The binder covers a mostly helical surface of a putative phage protein from Pectinatus, predicted to act in DNA packaging. The patch mixes hydrophobic and charged side chains and takes in a short, charged loop. The binder is a nanobody, numbered sequentially along its chain rather than by an antibody scheme.

Target sequence: MIVEITETKTYLRVDGDYDDALIKGLMLAGQEICLGILRVEESEADAKNEQLRTAIFYAVSYLYEHREEADHAALVRTLKALLSSIRKEAF

Starting nanobody: DVQLVESGGGVVQPGGSLRLSCVASGYISGIFIFGWYRQAPGKEREKVAHIYYDGATMYADSAKGRFTISRDESKNTVYLQMNSLRPEDTAAYYCRALSLDDIRFYWGQGTLVTVSS

Structure prediction before any mutation:
């Protein structure tokens, strides 16, 4: 995992452990979406890259708040914008 | 909500070809990634190929030049064309989907591919 659950919960402003299973699932999905946009494997990703980390946190936050009403196209557009500085032209 | 069913596995000789199919049922318009994975006996499951929502593909090094992932949206089906098969390709092959509609990973039950003389 590129991000850890404790820092993710801090980003989400969640204090308890009640939603840990949900949040872990969203972290994995958010990571897979971002890596898919970049067309890279987790082993190839720079886990310290702040733009990648921000994009993952954004995806998790969006999905945590809007699961039932999520606009997936808008989410992907926002993530593409957040990742634009590290996205290779050869995609 | 999404159910994946693989087919097309079997026994082939080295150098042979197989085409695996993965039929998705349920709501599939929110699928961000379809993928093929494999697990050989005693080995960890590994990615073989991905096809993304926009049609782009990625392949593991072991699959490049020999395997092709494709999608037929009209049939809700993802294919893996495997050519020039080798004994090391022997594995259970699994289809995987990441659905954005419910933010879940779905796996099929697998189809066995055996490459032996």
């Amino acid at each position: 995992m590129i991000v850890e659950i404790t820092e993710t919960k801090t980003y989400l402003r969640v204090d308890g452990d009640y939603d840990d299973a949900l949040i872990k699932g969203l972290m994995l999905a958010g990571q897979e979406i971002c890596l898919g946009i970049l067309r890279v494997e987790e082993s190839e990703a720079d886990a310290k890259n702040e733009q990648l980390r921000t994009a993952i946190f954004y995806a998790v936050s969006y999905l945590y708040e809007h699961r039932e009403e999520a606009d997936h196209a808008a989410l992907v557009r926002t993530l593409k914008a957040l990742l634009s500085s590290i996205r290779k032209e050869a995609f | 909500d999404v159910q994946l069913v693989e087919s097309g596995g079997g026994v082939v000789q080295p150098g042979g070809s197989l085409r695996l199919s993965c039929v998705a049922s349920g709501y599939i318009s929110g699928i961000f990634i379809f993928g093929w994975y494999r697990q050989a006996p005693g080995k960890e499951r590994e990615k073989v190929a991905h096809i993304y929502y926009d049609g782009a593909t990625m392949y593991a090094d072991s699959a490049k030049g020999r395997f092709t992932i494709s999608r037929d949206e009209s049939k809700n089906t993802v294919y893996l064309q495997m050519n020039s098969l080798r004994p090391e390709d022997t594995a259970a092959y699994y289809c995987r989907a990441l659905s954005l509609d419910d933010i879940r990973f779905y796996w099929g039950q697998g189809t066995l591919v055996t490459v032996s003389s």

At the outset, CDR1 and CDR3 lie against the helix bearing the target's Ala29, Glu32 and Ile33, and CDR3 also reaches its His72. CDR2 covers the target's Gly36 and Arg39–Glu41 loop and extends to its Lys80. All structures and outcomes here come from computation, not measurement. Each mutant is built on and compared with the incumbent, the best design so far.

## Mutant 1

Leu98→Phe in CDR3 raises predicted affinity. Leucine touches only the target's Ala29, whereas the ring also reaches Glu32 and Ile33. Covering more of this helix probably outweighs the contacts lost by the binder's Asp101, Ile103 and Phe105. This mutant becomes the incumbent.

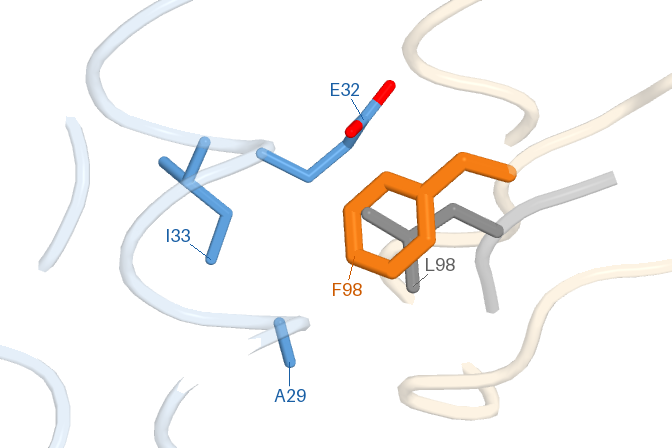
Leu98→Phe beside the target's Ala29, Glu32 and Ile33, with the old side chain gray, the new one orange and target residues blue. Each close-up shows one of several predicted models, with close polar atoms joined by dashes; the text goes by what most predictions agree on, which may be fewer bonds.

## Mutant 2

Met58→Leu/Asp101→Trp is disfavored by the calculation. In CDR2, leucine rests against the target's Arg39 as methionine does. In CDR3, tryptophan only grazes the target's His72, like the aspartate before it. These contacts do not explain the loss.

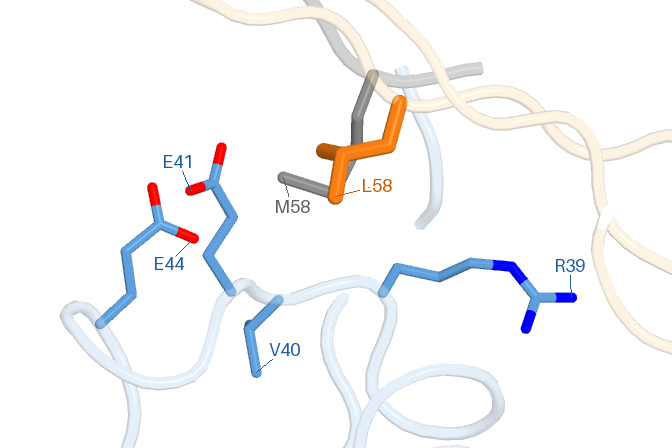
Met58→Leu with the target's Arg39, Val40, Glu41 and Glu44.

## Mutant 3

Ala56→Gly/Met58→Leu, both in CDR2, is predicted to be neutral. Without its methyl group, position 56 nearly loses touch with the target's Arg39, while position 58 moves from Arg39 to Val40. Leucine seems tolerable here, casting suspicion on Trp101 in mutant 2. The incumbent stays.

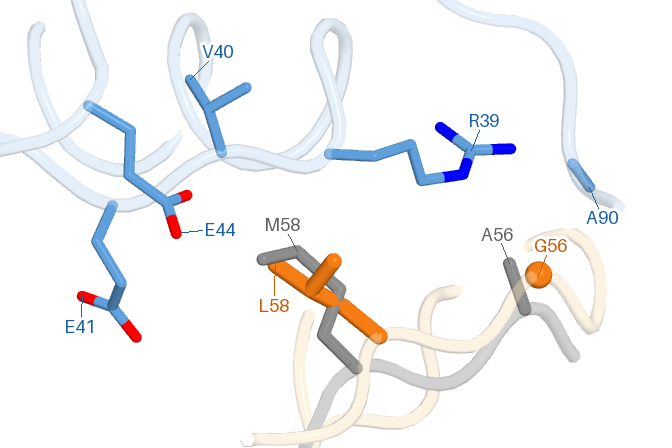
Ala56→Gly/Met58→Leu near the target's Arg39, Val40 and Glu41.

## Mutant 4

With Phe32→Tyr/Ala56→Gly, predicted affinity is lower. The CDR1 ring still meets the target's Ile33 and Val76, but its new hydroxyl makes no hydrogen bond to the target, and Gly56 only brushes Arg39. The pose shifts, parting the binder's Phe98 from the target's Glu32 and bringing framework Asp61 near the target's like-charged Glu44. Either could contribute.

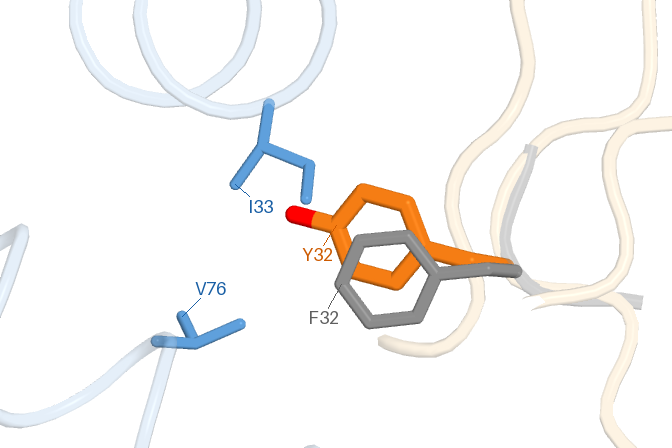
Phe32→Tyr by the target's Ile33 and Val76, with the old binder laid onto the new pose.

## Mutant 5

Ile33→Lys/Ala56→Gly leaves predicted affinity about level. In CDR1, lysine replaces packing against the target's Glu32 with a salt bridge, and Gly56 again loosens contact with Arg39. The binder's Tyr53 gains a hydrogen bond to the target's Lys80, while its Phe32 leaves Val76. The new ion pair may only repay the cost of shedding water. Neither change is kept.

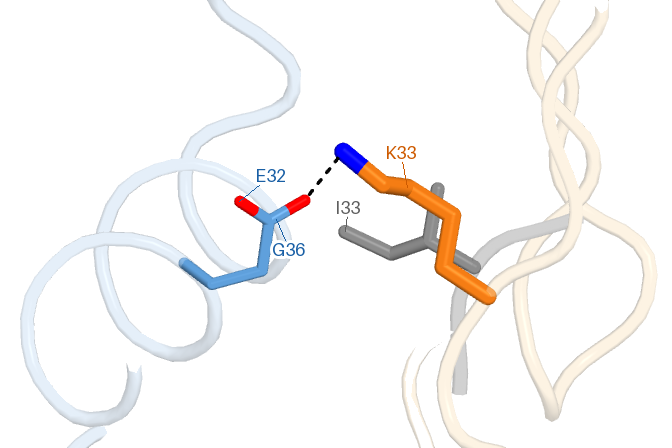
Ile33→Lys near the target's Glu32 and Gly36.

## Mutant 6

Tyr52→Thr in CDR2 is less likely to bind, by the model. Tyrosine lies over the target's Gly36 and Arg39; with threonine, no reliable pose emerges. Glycine leaves a bare spot on a helix that a flat ring can cover, and threonine is probably too short to do so.

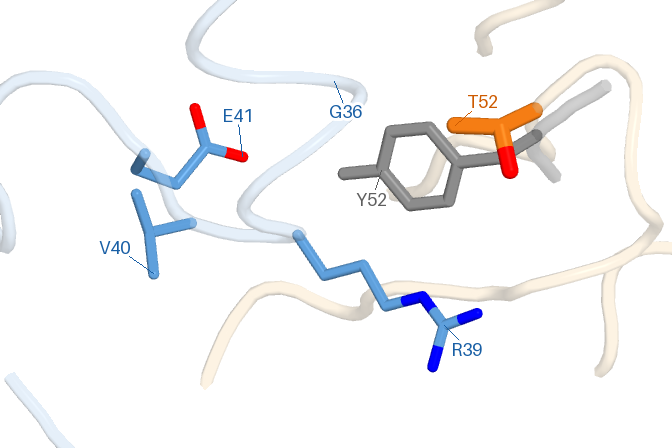
Tyr52→Thr with the target's Gly36, Arg39, Val40 and Glu41.

## Mutant 7

Arg96→Trp/Leu100→Ile in CDR3 is predicted to be strongly deleterious. In the incumbent, Arg96 forms a salt bridge with the target's Glu32, while Leu100 nestles against its Ile33 and His72 and makes a backbone hydrogen bond to His72. The mutant cannot be placed with confidence. The lost charge, the added bulk or isoleucine's different branching could be responsible.

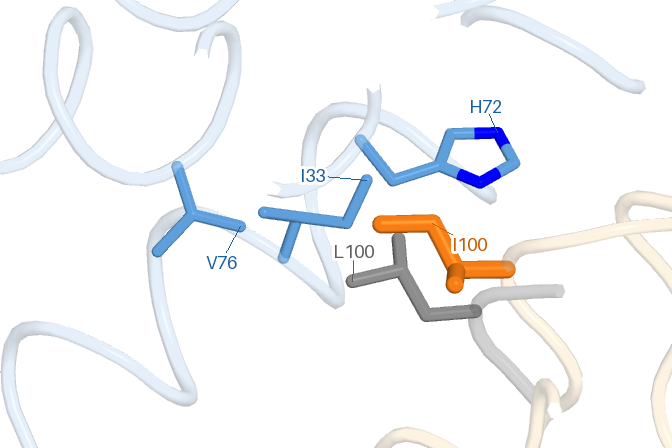
Leu100→Ile beside the target's Ile33, His72 and Val76.

## Mutant 8

Predicted affinity is far lower with Leu100→Gln, and the pose is again uncertain. This single change puts a polar amide where leucine fits against the target's Ile33 and His72. Glutamine keeps the backbone atoms needed for the hydrogen bond, so leucine's shape and hydrophobicity appear to matter.

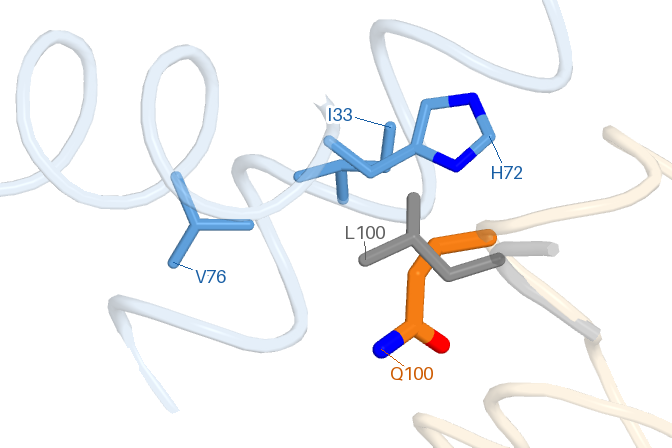
Leu100→Gln laid onto the incumbent's pose, with the target's Ile33, His72 and Val76.

## Mutant 9

The calculation neither favors nor disfavors His50→Asn/Asp54→Tyr in CDR2. Histidine scarcely reaches the target's Glu41, whereas asparagine hydrogen-bonds to its Glu32. Position 54 gives up a salt bridge with the target's Arg39 to bond with the backbone of Ile33 and Ile37 and lie against Gly36, Ile37 and Val76. The pose shifts, and the binder's Lys47, Tyr52 and Phe98 each lose a contact. Gains and losses seem to cancel, and the incumbent stays.

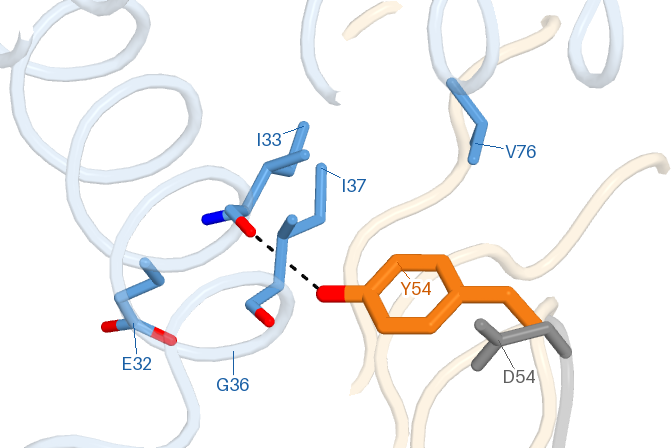
Asp54→Tyr near the target's Ile33, Gly36, Ile37 and Val76, with the old binder laid onto the new pose.

## Mutant 10

Phe32→Tyr/Asp54→Tyr is much less likely to bind, by the model. Phe32's contacts with the target's Ile33 and Val76 and Asp54's salt bridge with Arg39 give way to no dependable pose. Each tyrosine reaches Ile33 and Val76 in an earlier mutant, so together they may compete for space.

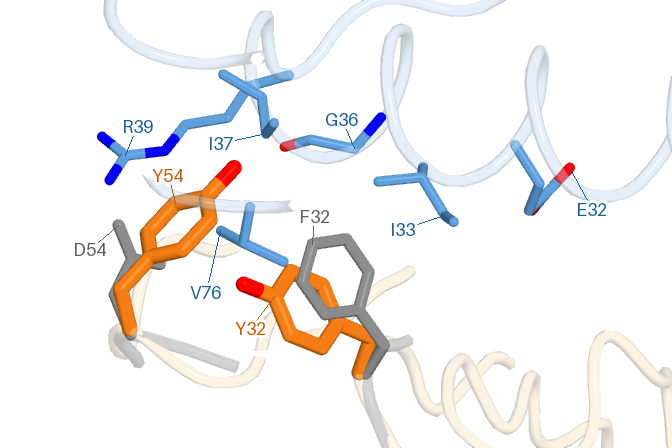
Phe32→Tyr/Asp54→Tyr laid onto the incumbent's pose, near the target's Ile33, Ile37, Arg39 and Val76.

## Mutant 11

Ile33→Phe/Ala56→Gly is favored by the calculation. Phenylalanine leans on the target's Glu32, as isoleucine does, and Gly56 draws back from Arg39. The binder's Tyr53, Met58 and Asp101 gain contacts with the target's Lys80, Glu41 and His72 respectively, although Arg96 loses its salt bridge and Phe32 leaves Val76. Gly56 accompanies no gain in earlier mutants, which hints at the broader ring, but neither change is tested alone. Both pass into the new incumbent.

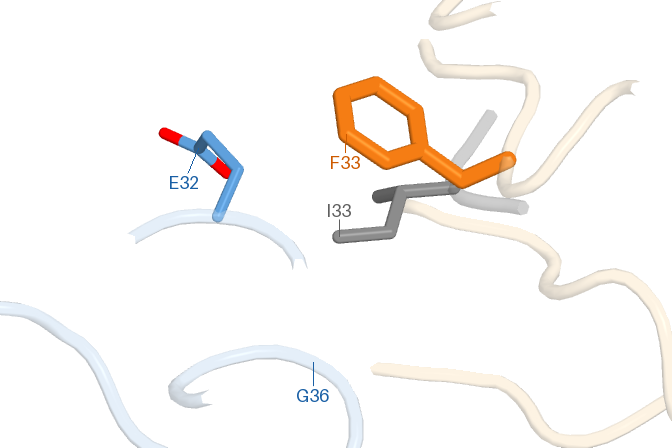
Ile33→Phe beside the target's Glu32 and Gly36.

## Mutant 12

Phe33→Tyr/Tyr52→Ser lowers predicted affinity sharply. In the incumbent, these rings cover the target's Glu32, Gly36 and Arg39; the mutant has no convincing pose. Serine echoes the earlier threonine, suggesting that a small side chain is inadequate at 52, though the hydroxyl at 33 may also cost something.

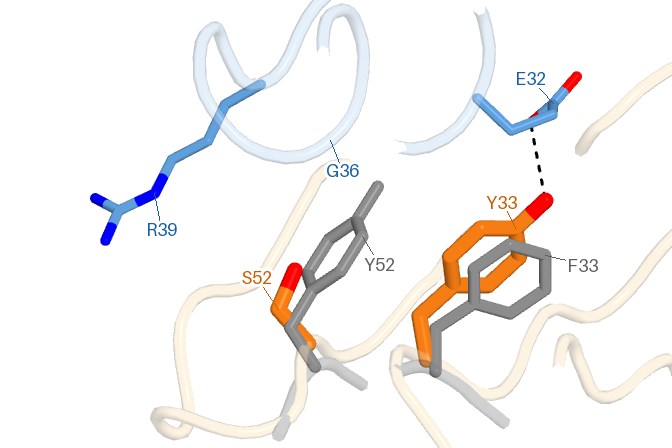
Phe33→Tyr/Tyr52→Ser with the target's Glu32, Gly36 and Arg39.

## Mutant 13

The model rates Phe33→Leu/Phe105→Met as less likely to bind. Leucine keeps contact with the target's Glu32. In CDR3, however, Phe105 spans the target's Leu28, Ala29 and Glu32, and flexible methionine finds no lasting partner. Uncovering that patch is a plausible cause, even though the binder's Arg96 regains its salt bridge.

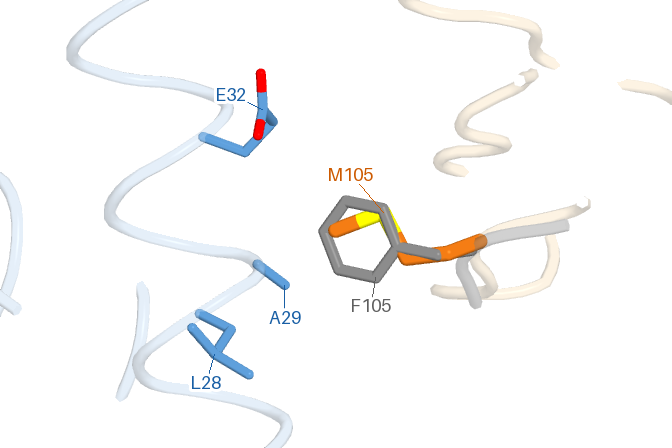
Phe105→Met near the target's Leu28, Ala29 and Glu32.

## Mutant 14

Phe32→Trp/Leu100→Phe is predicted to be deleterious. Position 32, previously against the target's Ile33 and Gly36, now meets Ile33, Ile37 and Val76 and bonds to the backbone of Glu32. Phe100 still touches the target's Ile33 and His72 but lacks the backbone hydrogen bond. The binder's Tyr53 and Ile103 also lose contacts, so the larger rings may be nudging the loops out of place.

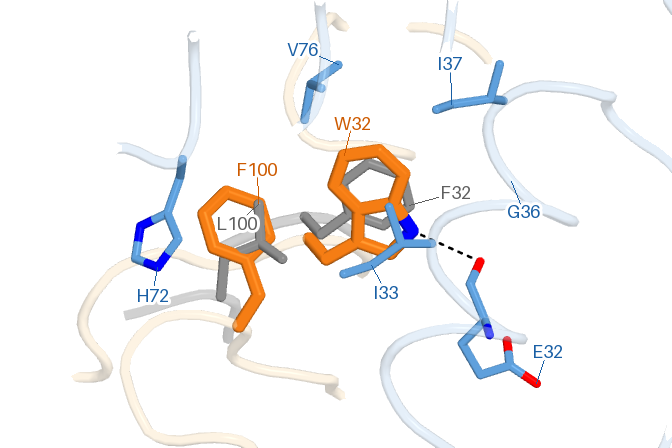
Phe32→Trp/Leu100→Phe around the target's Glu32, Ile33, Ile37, His72 and Val76.

## Mutant 15

Predicted affinity is higher with Phe32→Tyr/Met58→Leu. Tyrosine keeps the ring against the target's Ile33 and Gly36 and adds hydrogen bonds to the backbone of Ile33 and Ile37. Leucine follows the target's Arg39–Glu41 loop as methionine does. The new bonds, absent in mutant 4, may offset the loss of framework Lys47's salt bridge to the target's Glu41 and Asp61's approach to Glu44. The pair becomes the incumbent, with neither change separately credited.

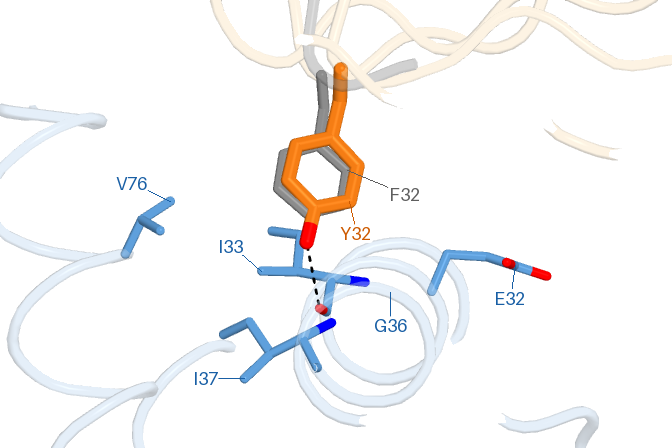
Phe32→Tyr beside the target's Ile33, Gly36 and Ile37.

## Mutant 16

The calculation strongly disfavors Phe33→Leu/Leu58→Phe. Leu33 still meets the target's Glu32, and Phe58 still lies along Arg39, Val40 and Glu41, so the contacts leave the drop unexplained. Leu33 also appears in disfavored mutant 13, but is never tested alone.

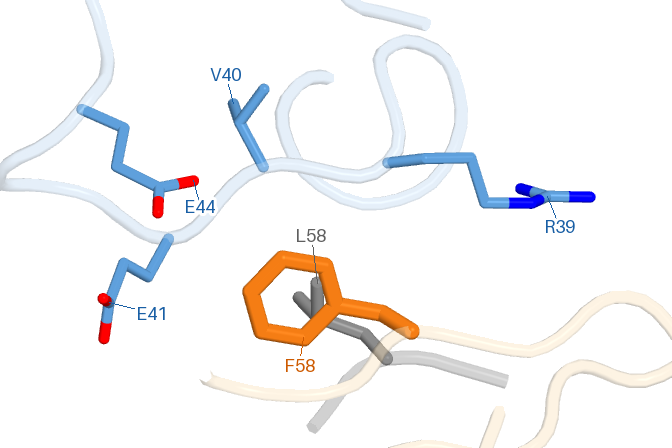
Leu58→Phe with the target's Arg39, Val40, Glu41 and Glu44.

## Mutant 17

Tyr53→Val in CDR2 makes little difference to predicted affinity. Tyrosine hydrogen-bonds to the target's Lys80, while valine makes no persistent contact. That bond seems to contribute little, perhaps because water serves the lysine equally well. The incumbent stays.

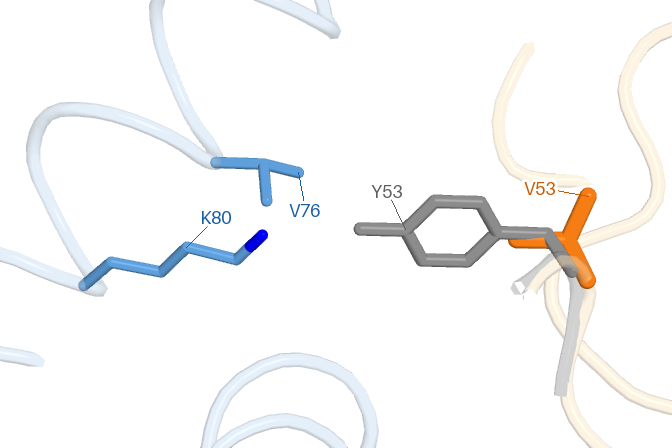
Tyr53→Val near the target's Val76 and Lys80.

## The final design

Mutant 15 is the best overall, carrying Phe32→Tyr/Ile33→Phe/Ala56→Gly/Met58→Leu/Leu98→Phe. By the model, it is far more likely to bind than the starting nanobody, though its interface is predicted with only moderate confidence.

Final nanobody: DVQLVESGGGVVQPGGSLRLSCVASGYISGIYFFGWYRQAPGKEREKVAHIYYDGGTLYADSAKGRFTISRDESKNTVYLQMNSLRPEDTAAYYCRAFSLDDIRFYWGQGTLVTVSS

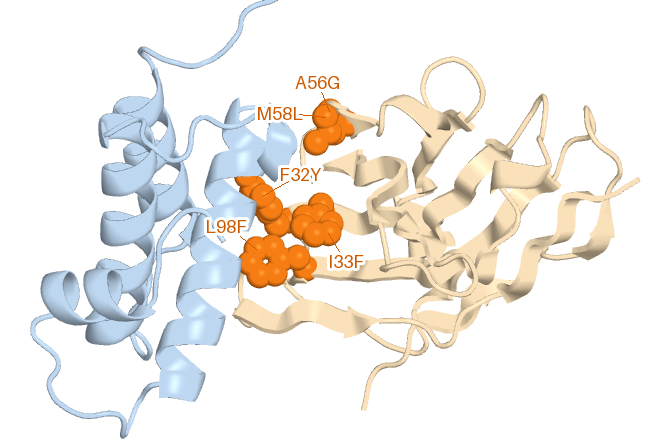
The whole final complex, with the target pale blue, the binder pale orange and side chains that differ from the start as orange spheres.

## What the target wants

The predictions favor aromatic cover along the target's helix from Leu28 to Gly36. The binder's Phe98 over Ala29 and Ile33, and Tyr52 over Gly36 and Arg39, are supported by single changes; Phe33 and Phe105 are supported only by pairs. At binder position 100, leucine against the target's Ile33 and His72 is preferred to every alternative tried.

Polar contacts depend more on context. The binder's Tyr32 is favored in the setting where its hydroxyl reaches the target's backbone. Arg96 and Asp54 pair with the target's Glu32 and Arg39 in the final model, yet other designs lose either bridge without a net predicted penalty. Binder position 58 accepts leucine or methionine along the target's loop, and 53 can do without its bond to Lys80.

The calculations argue against small side chains at binder position 52, a polar one at 100, and tyrosines at both 32 and 54. They also caution, through paired changes only, against leucine at 33, phenylalanine at 58, methionine at 105, and tryptophan at 32, 96 or 101.